Engineer: This site on the ribosomal silencing factor RsfS mixes aromatic and aliphatic side chains with acidic groups and exposed loop backbone, so a binder has to face oily and polar surfaces together. Our starting point is a helical minibinder of 87 residues.

Target: MTTTPDTLTPADVARLAVDLAADKLASDIVMLDLRELTVFADYFVVMTADSVRQIEALEEDLSDAMEEAGVARHHREGTPASGWVLLDFADVIVHIFGPEEREFFGLERLWSRAPQVVRIL

Starting binder: MVYNLAAVIVLLYMLTKMARKIVREGGTREDFLRWLDVYIKNSEGWAREFFKEIKEMAEAIDQKEFLTFGDELNALKERVMEIVASQ

Predicted complex (target, then binder):
Amino acid sequence: MTTTPDTLTPADVARLAVDLAADKLASDIVMLDLRELTVFADYFVVMTADSVRQIEALEEDLSDAMEEAGVARHHREGTPASGWVLLDFADVIVHIFGPEEREFFGLERLWSRAPQVVRIL
Amino acid sequence: MVYNLAAVIVLLYMLTKMARKIVREGGTREDFLRWLDVYIKNSEGWAREFFKEIKEMAEAIDQKEFLTFGDELNALKERVMEIVASQ
Repeated sequence: MTTTPDTLTPADVARLAVDLAADKLASDIVMLDLRELTVFADYFVVMTADSVRQIEALEEDLSDAMEEAGVARHHREGTPASGWVLLDFADVIVHIFGPEEREFFGLERLWSRAPQVVRIL
Repeated sequence: MVYNLAAVIVLLYMLTKMARKIVREGGTREDFLRWLDVYIKNSEGWAREFFKEIKEMAEAIDQKEFLTFGDELNALKERVMEIVASQ
């Protein structure tokens, strides 16, 4: 068995989320490398969606893309109506925020020591 | 100290996940406390005070009680989520 699509690395999973978010026109997309700071995840992928409908669409599209790539969705939290959704793909955690909620939560400030591997405005 | 309740939800989820992972892998309450010390060291302001409060909670229980500590953290997360939803 090779390390091709059915055995994606955590970095590959995070980049898949980044690429899909960009294709779906999410903004302020950031990939944070947590490997030196915590044991509960390797990467955060954080993004901003402009509306509840866009958050819903991103959640569905990310979940579908990950399933097609053979990446199990471990858990999810939040709701699109609340302006925050968390998708747990084990070593990669995706956060989809509304604009106000992203600033209010302040995750990037909380992990300001984490390298930002990817940043797309 | 005034907490950012929305961000506290994220932190409680992560600590819940960590506590449960430690137990699943045969780890101990001391392992959990060591990670909290890392988080306290790498945080500031209200987040640092939040981690210190969780540390006090973990210090107040024994190893047997730690086996279900993740459930207690998750219950706290659910209560915070209810508070935020009611605003």

Analyst: Every structure and binding change here is computed rather than measured, reflecting how a structure predictor rates each mutant's interface.

Engineer: What happens with A6P and Y39E together? Binder Ala6, in helix 1, rests against target Phe104 and Phe105. Binder Tyr39, in helix 2, hydrogen bonds to target Thr38 and touches Phe40.

Analyst: The pair is predicted to boost binding greatly, and this mutant becomes the current lead. Pro6 keeps both phenylalanine contacts, while Glu39 keeps the tyrosine's partners and adds a hydrogen bond to the backbone of target Val39. Proline may steady the start of the helix, and glutamate may suit the loop backbone, but their contributions cannot be separated.

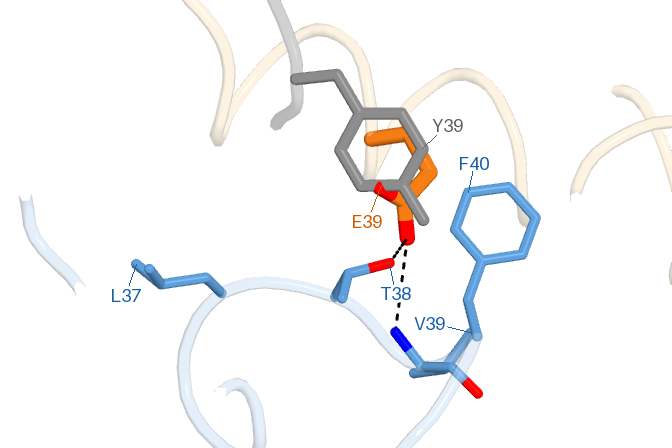
Y39E, with the old side chain gray, the new one orange, and target Leu37, Thr38, Val39 and Phe40 blue. These views use one predicted model apiece and draw its polar contacts as dashes; the description keeps to bonds found in a majority of the models.

Engineer: And K77N? Binder Lys77, in helix 4, forms a salt bridge with target Glu77.

Analyst: That is predicted to diminish binding, so lysine stays. Asn77 finds no lasting partner on the target, probably because a short, neutral amide cannot replace the charge pair.

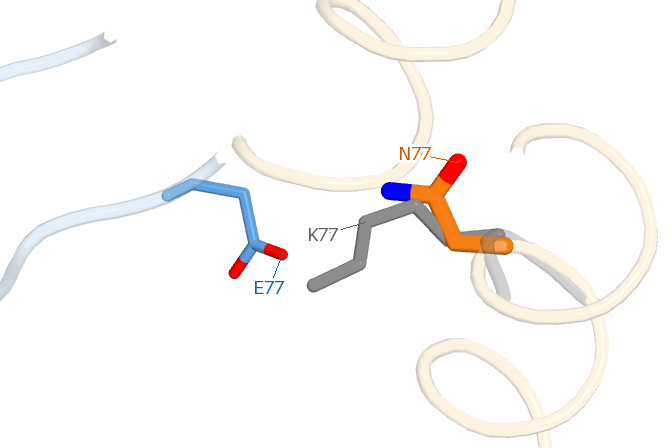
K77N beside target Glu77.

Engineer: What does P6L do, where the binder's proline meets target Phe104 and Phe105?

Analyst: It is predicted to diminish binding sharply, and proline is retained. The complex cannot be modelled reliably, so leucine's contacts are unknown. It may be too bulky for a spot that accepts alanine and proline.

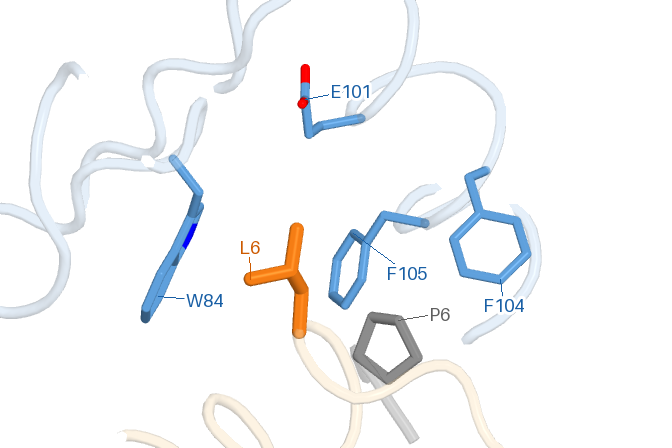
P6L with target Trp84, Glu101, Phe104 and Phe105.

Engineer: Consider V10S with Y13N, both in helix 1. Binder Val10 nestles among target Phe44, Trp84, His95, Phe105 and Leu107. Binder Tyr13 lies against target His75, Leu86 and Asp88, hydrogen bonding to the aspartate.

Analyst: Together they are predicted to diminish binding severely, and neither is kept. No dependable binding arrangement emerges. Small polar residues plausibly leave this largely hydrophobic surface poorly covered, though either mutation could account for the loss.

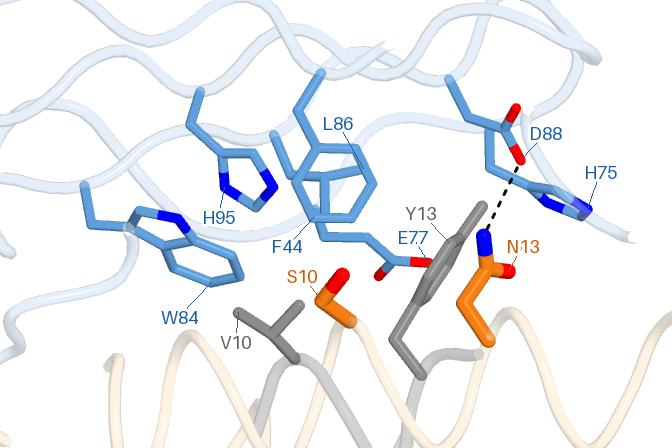
V10S and Y13N amid target Phe44, His75, Trp84, Leu86, Asp88 and His95.

Engineer: How about K17L? Further along helix 1, Lys17 makes a salt bridge with target Asp88 and a hydrogen bond to the backbone of target Ala90.

Analyst: Predicted binding is greatly diminished, so the current lead stands. Leu17 touches target Phe40 but makes neither polar interaction, and binder Leu15 and Trp35 lose contact with that phenylalanine. A purely hydrocarbon side chain is probably a poor neighbor for the aspartate and nearby backbone.

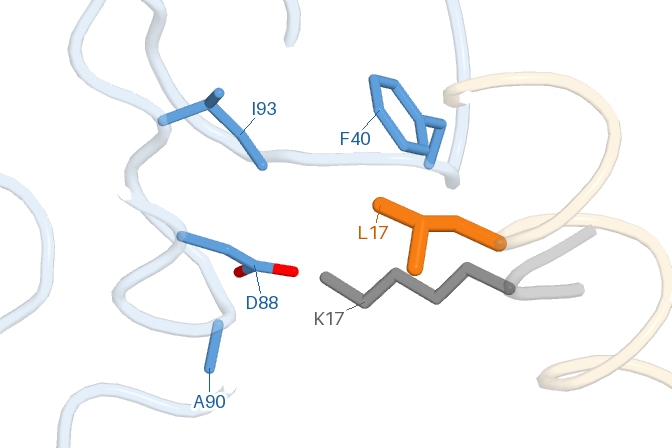
K17L with target Phe40, Asp88, Ala90 and Ile93.

Engineer: Binder Leu11, also in helix 1, sits against target Leu110 and Trp111. What comes of L11H?

Analyst: Histidine is predicted to diminish binding steeply and is not adopted. The binder's placement becomes too uncertain to describe contacts. A polar ring is likely a poor substitute for leucine against these hydrophobic residues.

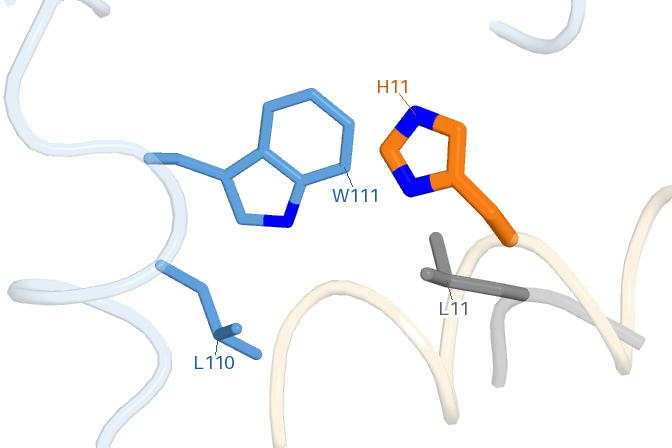
L11H next to target Leu110 and Trp111.

Engineer: What about P6F plus A7F? Binder Pro6 contacts target Phe104 and Phe105, while neighboring Ala7 only grazes target Phe105, Leu107 and Leu110.

Analyst: This mutant is predicted to diminish binding greatly and is set aside. It yields no trustworthy model of the complex. The added rings may crowd the start of helix 1, although the result cannot be assigned to either alone.

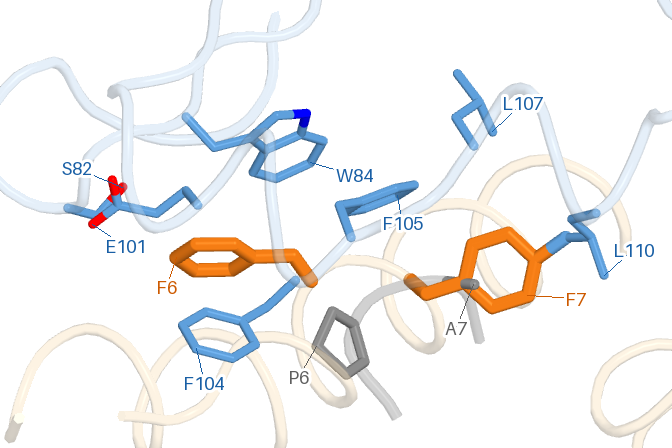
P6F and A7F near target Trp84, Phe104, Phe105, Leu107 and Leu110.

Engineer: And P6M, which puts a flexible chain where proline meets those same target phenylalanines?

Analyst: Methionine is predicted to diminish binding by a wide margin, so Pro6 remains. Again the binder cannot be placed with confidence. Taken with leucine, this suggests that position 6 needs a compact residue, and that flexibility does not make up for length.

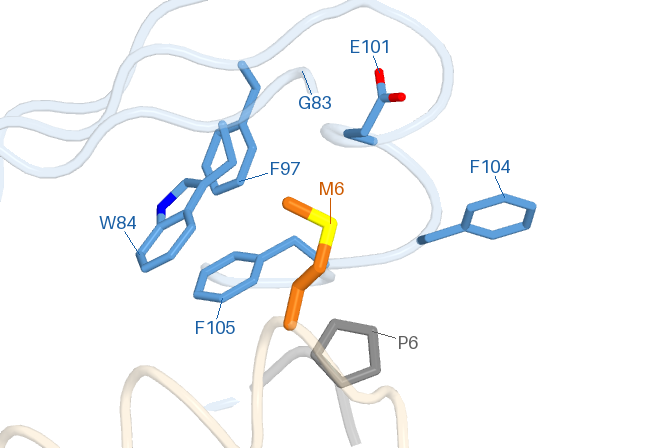
P6M with target Trp84, Phe97, Phe104 and Phe105.

Engineer: Binder Met18, in helix 1, lightly brushes target Val39 and Phe40. How does M18L fare?

Analyst: It is predicted to boost binding and joins the current lead. Leu18 only skims Phe40. Elsewhere, binder Lys17 settles against target Asp88, and binder Trp35 loses contact with Phe40. Leucine may help its neighbors fit, but its own contacts do not explain the gain.

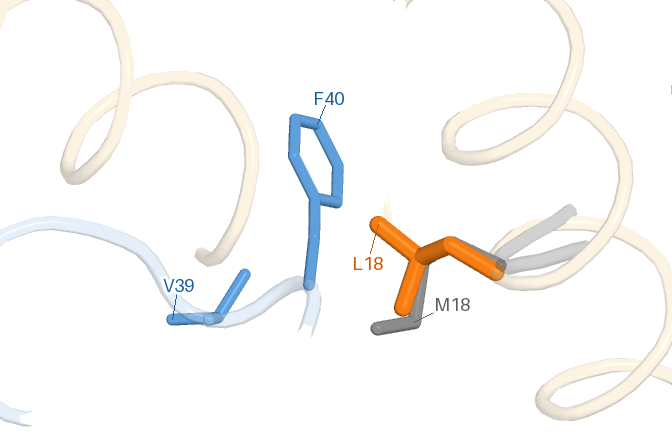
M18L beside target Val39 and Phe40.

Engineer: What follows from W35G? Binder Trp35, in helix 2, leans on target Val39.

Analyst: The mutation is predicted to boost binding, so it is carried forward. Gly35 hardly reaches Val39, and no new contact accounts for the improvement. Removing the large ring may let helix 2 sit more comfortably against the target loop.

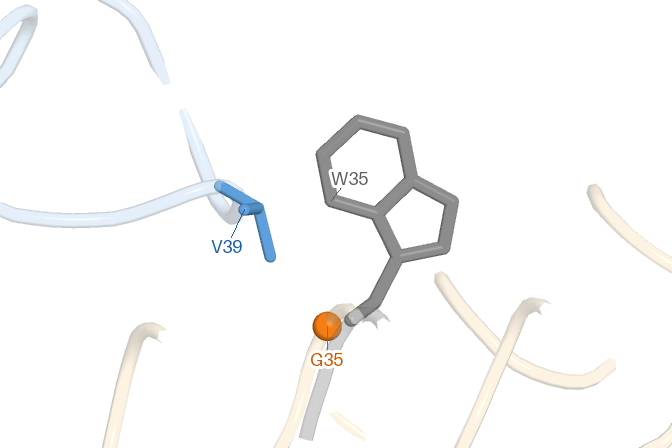
W35G beside target Val39.

Engineer: Take Y13N with N42K. Binder Tyr13 covers target His75, Glu77, Leu86 and Asp88, with its hydrogen bond to Asp88. Binder Asn42, in helix 2, touches target Leu37 and hydrogen bonds to its backbone.

Analyst: The combination is predicted to diminish binding heavily, and both are dropped. Asn13 hydrogen bonds to His75 but loses the ring's broad coverage. Lys42 still touches Leu37, with a backbone hydrogen bond now involving target Arg113. Losing tyrosine is a plausible cause, since both mutants containing Y13N fare badly, but neither isolates it.

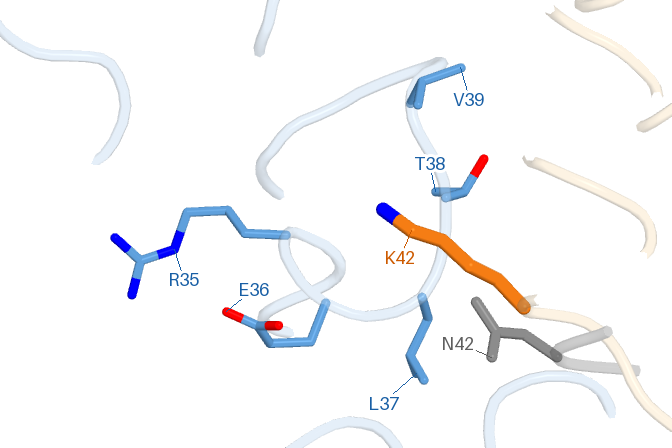
N42K with target Glu36, Leu37, Thr38 and Val39.

Engineer: What do A7V and L18W do together? Binder Ala7 has only glancing contact with target Phe105, Leu107 and Leu110, as binder Leu18 does with target Val39 and Phe40.

Analyst: They are predicted to diminish binding greatly, leaving the current lead unchanged. Val7 presses against Phe105 and Leu107, and Trp18 against Val39 and Phe40. However, binder Asn4 loses its hydrogen bond to the backbone of target Phe104, and binder Val10 parts from target Phe44. Extra bulk at either position may shift helix 1 out of its seat.

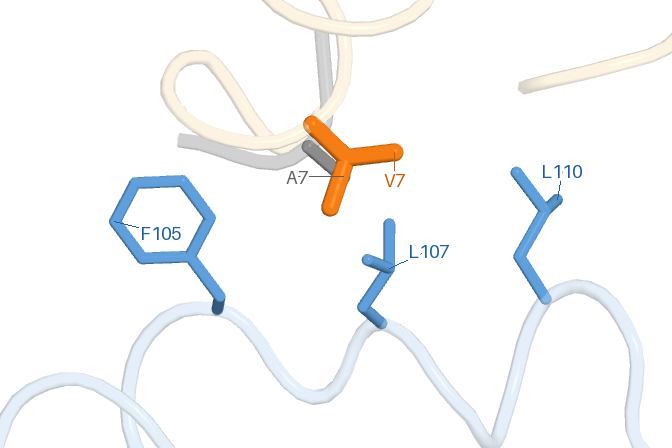
A7V among target Phe105, Leu107 and Leu110.

Engineer: And M14L with K17Q? In helix 1, Met14 contacts target Phe40 and Ile93, while Lys17 engages target Asp88 and the Ala90 backbone.

Analyst: Predicted binding is essentially unchanged, and the current lead stays. Leu14 meets target Phe40, Phe44 and Trp111, while Gln17 just brushes target His75 and Asp88. The salt bridge is thus dispensable in this mutant. Polar glutamine may be tolerated where leucine is not, or Leu14 may offset a loss.

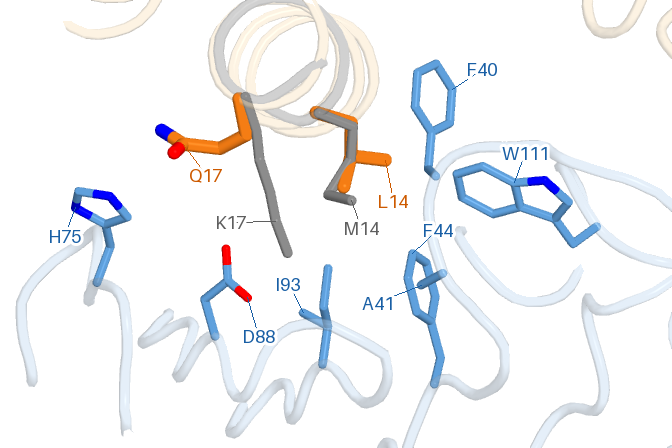
M14L and K17Q with target Phe40, Phe44, His75, Asp88, Ile93 and Trp111.

Engineer: Binder Gly35 is scarcely in contact with target Val39. What does G35A change?

Analyst: It is predicted to leave binding about level, so glycine is kept. Ala35 likewise only grazes Val39, suggesting that small size matters here more than anything unique to glycine.

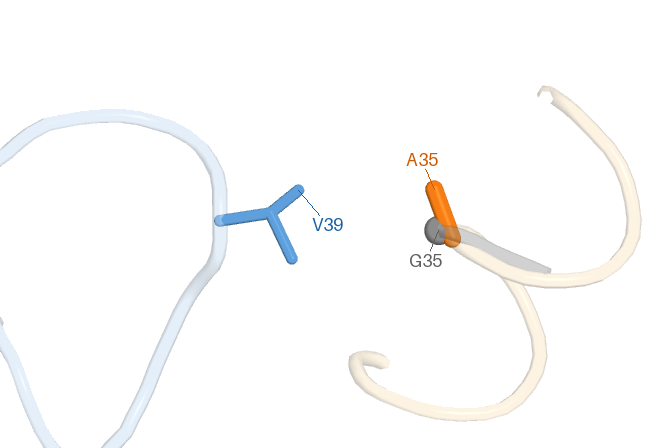
G35A beside target Val39.

Engineer: How about E78Y? Binder Glu78, in helix 4, holds its negative charge near target Glu77.

Analyst: Binding is expected to stay much the same, and the mutation is not taken up. Tyr78 lies against Glu77 and hydrogen bonds to it. The contacts look more favorable, so they do not explain the flat result; perhaps water already screens the original repulsion.

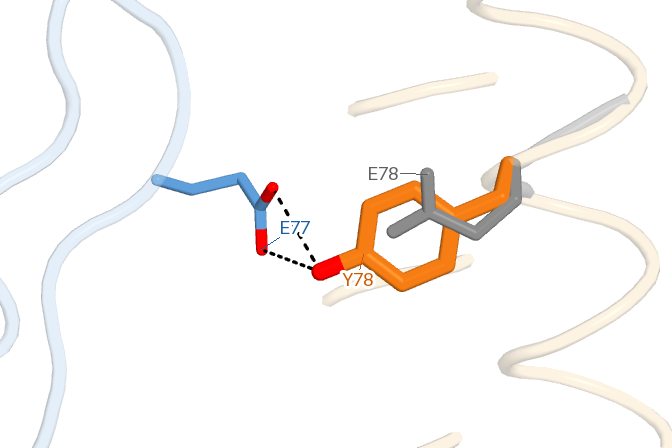
E78Y beside target Glu77.

Engineer: What about L11K, at the binder leucine that contacts target Leu110 and Trp111?

Analyst: Lysine is predicted to diminish binding sharply, so leucine stays. Lys11 keeps Leu110 but loses Trp111, and binder Val10 loses target Phe44. As with histidine, the likely trouble is a polar group facing a hydrophobic patch.

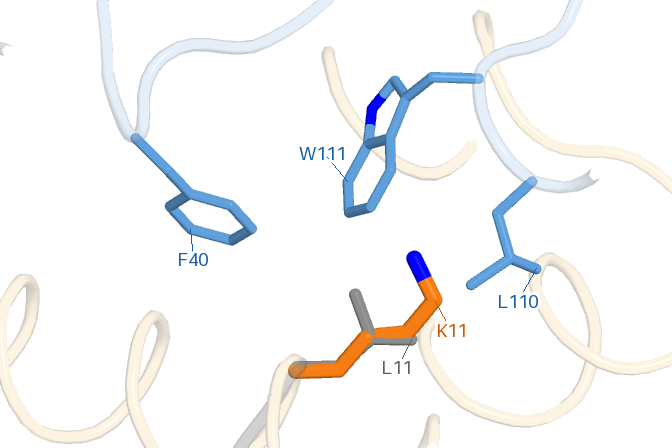
L11K with target Phe40, Leu110 and Trp111.

Engineer: Which design ranks highest overall?

Analyst: The one carrying A6P, M18L, W35G and Y39E, which together are predicted to boost binding greatly over the start, with a confidently modelled interface.

Final binder: MVYNLPAVIVLLYMLTKLARKIVREGGTREDFLRGLDVEIKNSEGWAREFFKEIKEMAEAIDQKEFLTFGDELNALKERVMEIVASQ

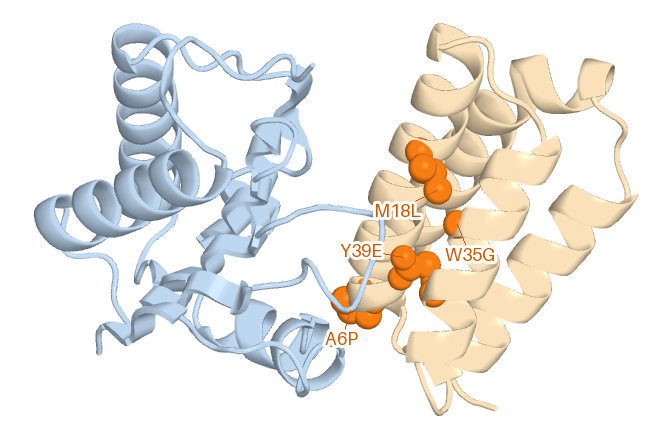
The whole final complex, with the target pale blue, the binder pale orange, and side chains that differ from the start as orange spheres.

Engineer: So what does this target want from a binder?

Analyst: The predictions favor an interface carried by helix 1. Compact Pro6 fits target Phe104 and Phe105, and hydrophobic Leu11 covers target Leu110 and Trp111. Binder Val10 and Tyr13 supply aliphatic and aromatic cover for the target's strands, and methionine or leucine at 14 meets target Phe40, though evidence for these positions comes from paired mutations. Position 17 appears to prefer a polar side chain near target Asp88, and position 18 favors leucine over methionine.

On helix 2, the predictions favor a small residue at 35, with Glu39 hydrogen bonding to the target loop at Thr38 and Val39. On helix 4, they favor Lys77 opposite target Glu77. They disfavor long side chains at 6, polar or charged ones at 11, leucine at 17, and added bulk at 7 and 18 together, even when that bulk makes new contacts.